The target is an anti-sigma factor antagonist from Sphingomonadales: MSDPNLIRVEHPRLDAAIAPAFKDEVTTRVAQGERRVLLDLSAVQFMDSTGLGVLVSLLKRMGGDGRIAVIGAGPAVLKLLQLTRLDTLFAICGSEDEARDALRG

The starting nanobody is: QVQLVESGGGLVQPGGSLRLSCAASGSIYEVVAMGWYRQAPGKQRELVAHILVGDFLNYADSVKGRFTISRDNAKNTVYLQMNSLKPEDTAVYYCNEVHFSYGRGGRYGSEVYESWGQGTQVTVSS

All structures and outcomes here are computed predictions of the interface, not measurements.

We begin with V98E, Y108E and Y113W, numbering the nanobody sequentially. V98 rests on target L83, Y113 grazes it, and Y108 lies against target R13. Were the binder to take on these swaps, the predicted result would be a large loss of binding. No reliable pose emerges, perhaps because glutamate puts a charge against leucine.

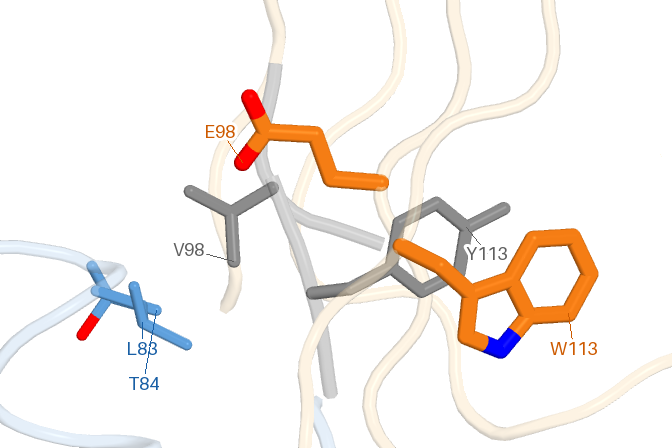
V98E and Y113W by target L83 and T84, with old side chains gray, new ones orange and target residues blue. The close-ups each come from a single predicted structure, whose polar contacts are dashed; the description keeps to bonds found in a majority of the models.

Next come E30T, L52V, R107K and Y108F. E30 hydrogen-bonds to target S49, binder L52 meets target V56, T84 and L86, and R107 and Y108 neighbor target R13. The model says this mutant weakens the interface. The hydrogen bond disappears, and valine seems too short to reach its partners well.

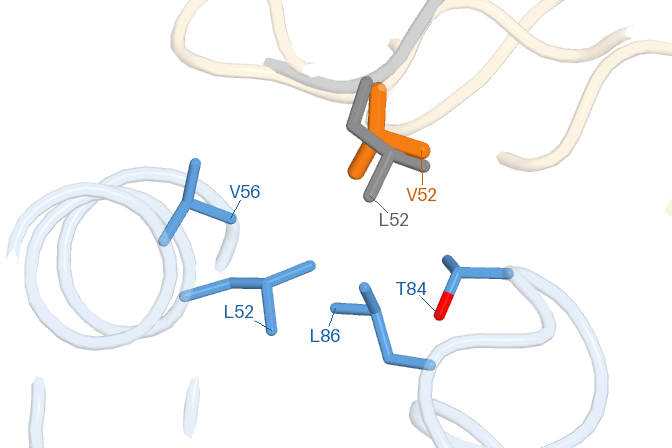
Binder L52V by target L52, V56, T84 and L86.

Now take Y29S, V53I, G109R and E114Q. V53 touches target L52 and E114 target L83; the others lack steady partners. The set is worth a look, because it improves predicted binding, and it becomes our working design. I53 also reaches target S49, so its extra carbon may help, though no swap is tested alone.

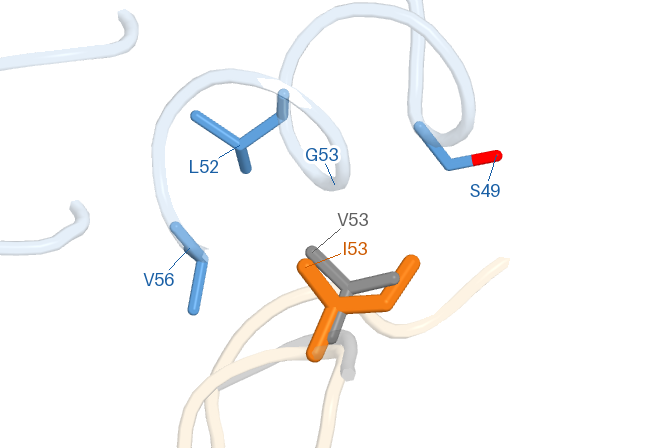
V53I by target S49, L52, G53 and V56.

On that background, try L52N, G54E and S110L. Binder L52 contacts target T84 and L86, G54's backbone hydrogen-bonds to target K60, and S110 meets target F46. These swaps give a predicted affinity that is badly compromised. The binder cannot be placed confidently; polar asparagine may suit the greasy patch poorly.

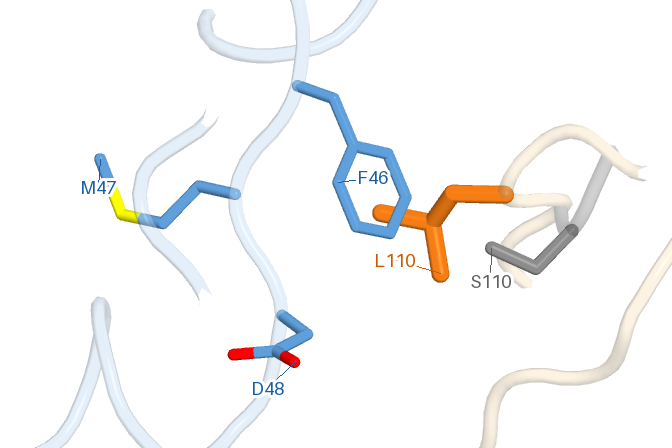
S110L, laid onto the earlier pose, by target F46, M47 and D48.

Consider H50N, V98Y, R107D and Y113F. V98 contacts target L83, which H50 and Y113 brush, while R107 hydrogen-bonds to target R13 and salt-bridges to target D48. Were we to adopt these, modelled binding would fall sharply. There is no dependable pose, but aspartate could repel target D48.

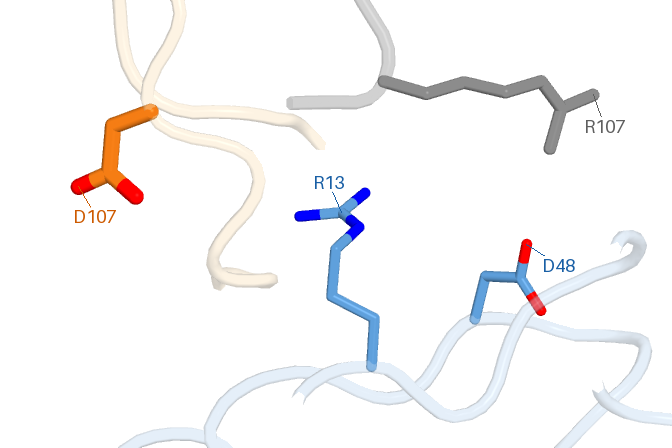
R107D, laid onto the earlier pose, by target R13 and D48.

The next mutant pairs I53L with F100L. I53 sits against target S49 and L52, and F100 against target D48, S49 and L80. The model says the interface is about as good, so the working design stays. L53 trades target S49 for V56, and L100 loses target L80. A new salt bridge from binder D55 to target K60 may offset the losses.

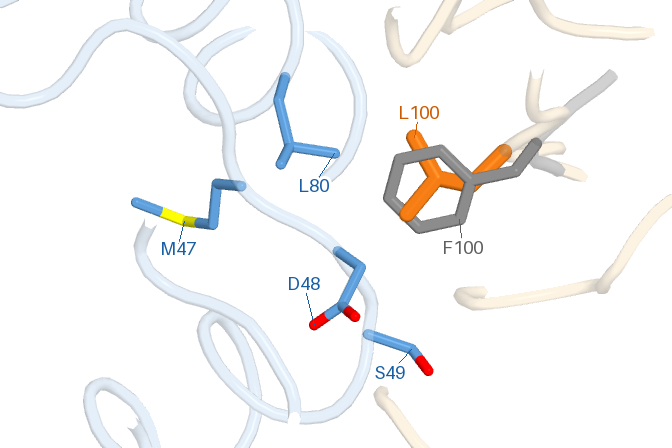
F100L by target M47, D48, S49 and L80.

Then we have H50Y, F56Y and V112W. H50 skims target L83 through R85, F56 covers target V56, L59, K60 and L89, and V112 meets target K79, L80 and L83. This one hardly moves predicted binding, and we leave it behind. Y56 keeps its partners and Y50 hydrogen-bonds to target L83's backbone, while W112 shifts toward target D48 and loses a backbone bond to target K79. Gains and losses plausibly cancel.

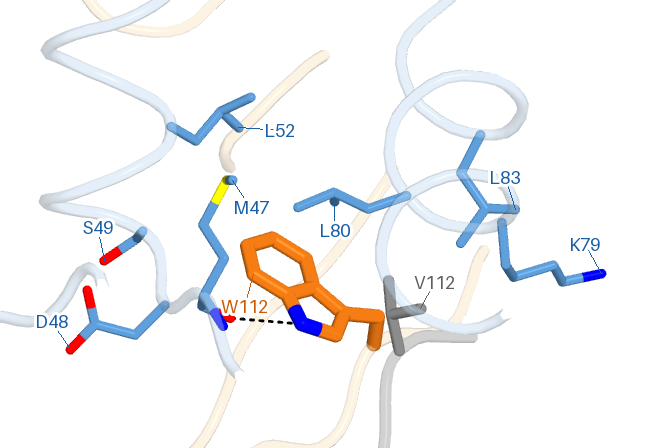
V112W by target D48, S49, L52, K79, L80 and L83.

Now for F100M and S110T. F100 lies on target D48, S49 and L80, and S110 on target F46. Introduced together, they give a computed affinity that is improved, and both join the working design. M100 keeps those partners, T110 hydrogen-bonds to target M47's backbone, and binder Y102 settles against target F46 and D48. Flexible methionine may let the loop seat better.

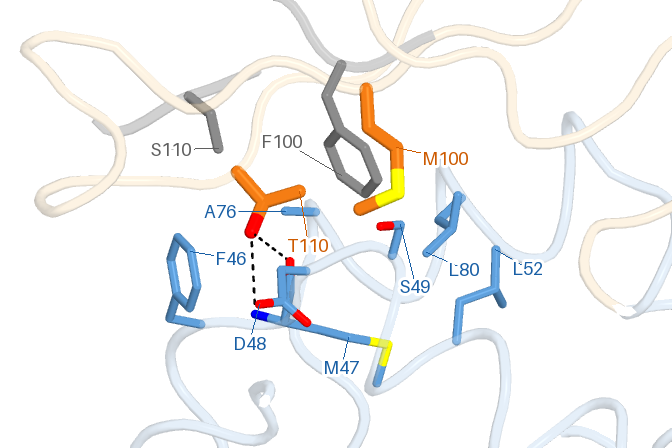
F100M and S110T by target F46, M47, D48, S49 and L80.

Take G54R, F56M, V98S and Q114V. G54 bonds to target K60, F56 covers the neighboring hydrophobic patch, and V98 and Q114 touch target L83. Were the binder to carry these, we would expect a severe loss of binding. No trustworthy pose results; losing both the ring and V98's nonpolar surface may be responsible.

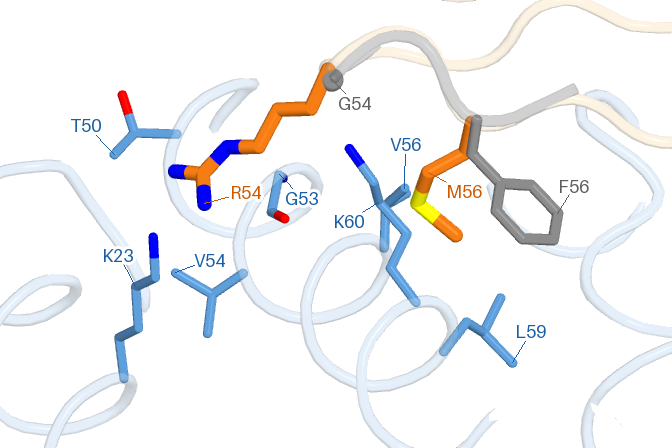
F56M and G54R, laid onto the earlier pose, by target V56, L59 and K60.

Next are I53W, R109Y and T110Y. I53 contacts target S49 and L52, R109 grazes target F46, and T110 bonds to target M47. The model says the interface weakens greatly. W53 touches only target G53, and the hydrogen bonds to target M47 and K60 vanish, suggesting the rings at 53 and 110 are too bulky.

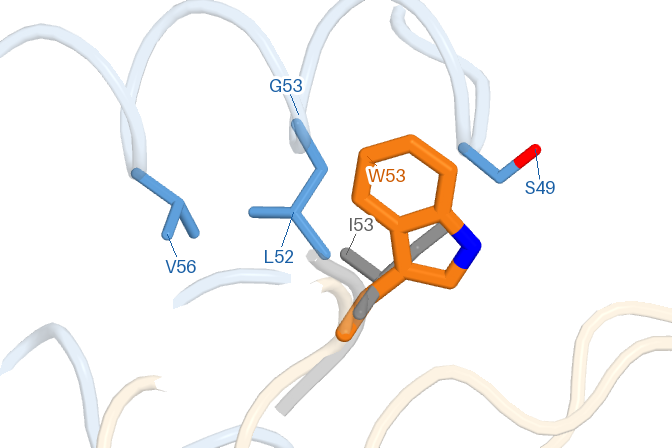
I53W by target S49, L52, G53 and V56.

Consider L52F, G54F and Y113D. Binder L52 rests on target L86, G54 bonds to target K60, and Y113 brushes target L83. This mutant deserves a look, because it severely impairs predicted binding. Both phenylalanines gain contacts and the backbone bond survives, so the contacts don't explain the drop.

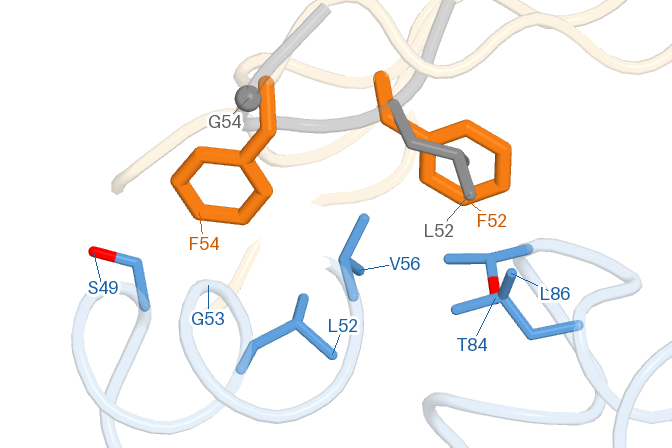
Binder G54F and L52F by target G53, V56, T84 and L86.

We turn to V32S, H50Q and I53Y. V32 and I53 share target L52, and H50 meets target T84. Together they give a modelled affinity that is much reduced. The pose shifts: Q50 gains a hydrogen bond, but S32 makes only glancing contact and Y53 moves toward target T50. Loosening the hydrophobic grip on target L52 is a likely cost.

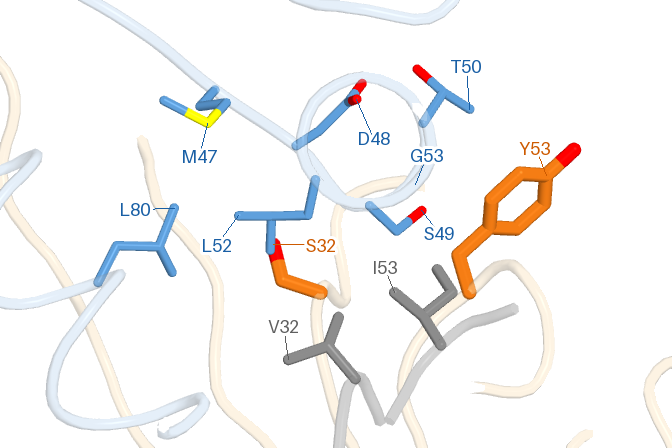
I53Y and V32S by target S49, T50 and L52.

Now try V98T with Y102M. V98 touches target L83 and T84; Y102 lies on target F46 and D48 and hydrogen-bonds to target S49's backbone. Were both introduced, predicted binding would drop steeply. T98 gains a hydrogen bond to target L83's backbone, but M102 retains only target F46. Either the missing tyrosine or the polarity at 98 could be to blame.

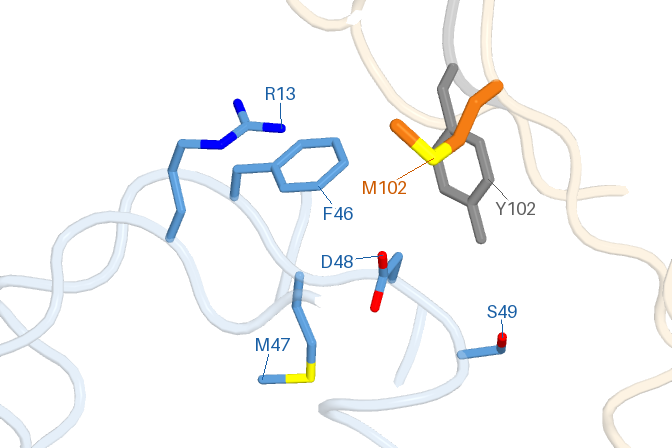
Y102M by target F46, D48 and S49.

Here are A33I, L52F, M100E and Y102N. A33 meets target T84, binder L52 target L86, and M100 and Y102 both engage target D48 and S49. The model says the interface suffers badly. E100 hydrogen-bonds to target S49 but sits near negative target D48, and N102 has no steady contact. Repulsion and lost packing probably outweigh the new bonds.

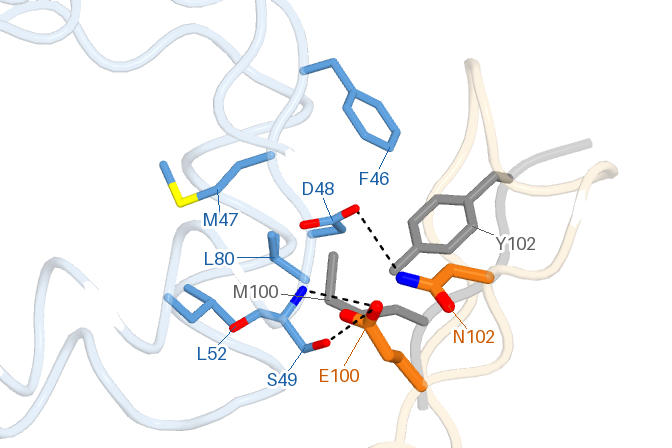
M100E and Y102N by target F46, D48, S49 and L80.

Another mutant combines H50Q, I53W, F56V and N58Q. H50 touches target T84, I53 target S49 and L52, and F56 the patch around target L59, while N58 skims target T88. It is instructive, because it greatly impairs computed binding. The binder shifts, and although both glutamines find hydrogen bonds and W53 packs widely, binder V56 holds only target L89. Redistributing bulk this way may unseat the loop.

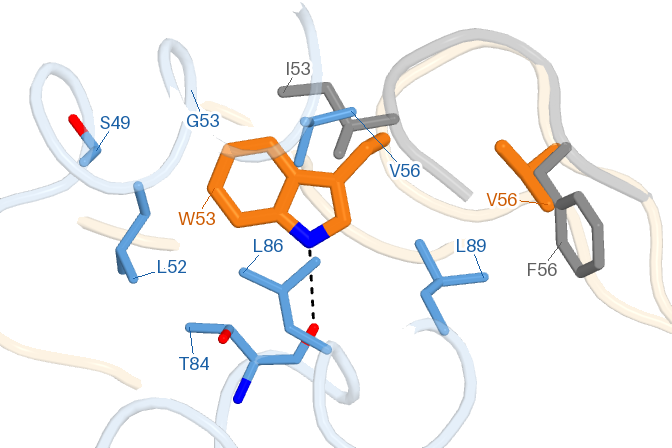
I53W and F56V by target L52, V56, T84 and L89, with the old binder laid onto the new pose.

Take E30I, T110Y and V112P. The old residues hydrogen-bond to target S49, M47 and K79, respectively. In the binder, these swaps give a predicted affinity that is far lower. No pose is convincing, but isoleucine's side chain cannot hydrogen-bond and proline lacks a backbone NH, so polar anchors are probably lost.

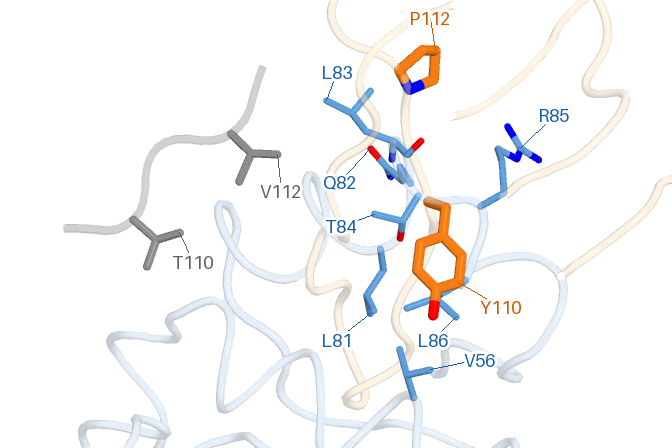
V112P and T110Y, laid onto the earlier pose, with target L83, T84, R85 and L86.

Next come G106I and V112L. G106 grazes target F46, and V112 sits on target K79 and L80. Were the binder to take these on, modelled binding would be much worse. L112 adds target L83 but loses the backbone bond to target K79. The tolerated W112 mutant lost that bond too, so the cause is unclear; the loop may need glycine's flexibility.

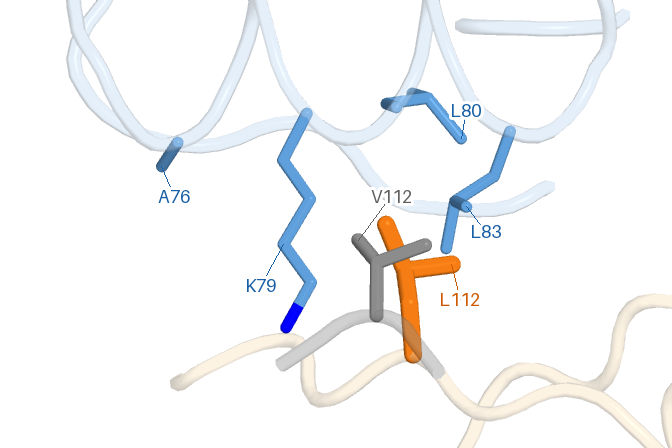
V112L by target A76, K79, L80 and L83.

Now consider N58R, Y108D and V112A. N58 skims target T84, R85, T88 and L89, Y108 has no steady partner, and V112 holds target K79 and L80. The model says this mutant strengthens the interface, and it becomes the working design. R58 hydrogen-bonds to target T88 and target R85's backbone and lies against target L89, while A112 preserves the backbone bond to target K79. Arginine's reach is a plausible contributor.

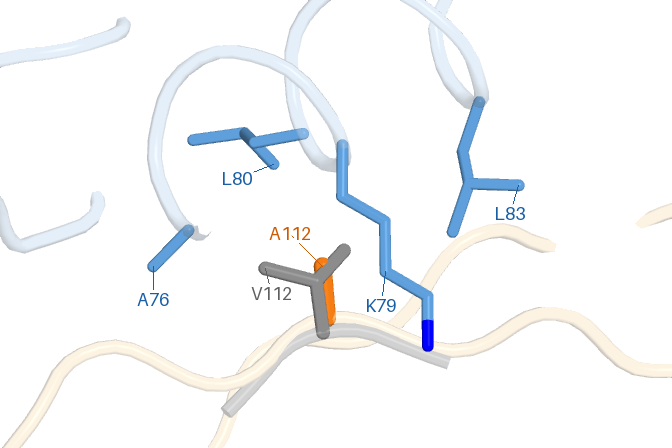
V112A by target A76, K79, L80 and L83.

The best design overall carries Y29S, V53I, N58R, F100M, Y108D, G109R, S110T, V112A and E114Q, and is predicted to bind far better than the start: QVQLVESGGGLVQPGGSLRLSCAASGSISEVVAMGWYRQAPGKQRELVAHILIGDFLRYADSVKGRFTISRDNAKNTVYLQMNSLKPEDTAVYYCNEVHMSYGRGGRDRTEAYQSWGQGTQVTVSS

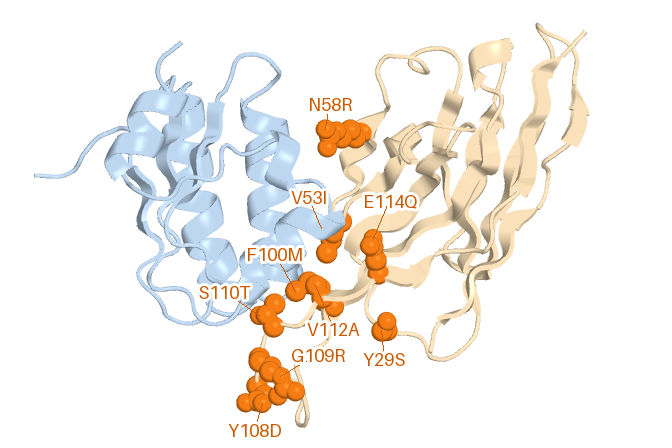
The final complex, target pale blue and binder pale orange, with changed side chains as orange spheres.

So what does this target want? Because swaps come in groups, each preference is an inference. The predictions favor medium aliphatic side chains at binder positions 32, 52, 53 and 98, against target L52, L83, T84 and L86, and an aromatic ring at 56 over target V56, K60 and L89. Beside target D48, they favor nonpolar methionine at 100 and tyrosine at 102.

Around that core, they favor hydrogen bonds from binder E30, R58 and T110, and through the backbone at G54, R107 and a small residue at 112. They disfavor acids at 100 or 107 near target D48, large rings at 52, 53 or 110, polar residues at 98, and replacing the glycine at 54.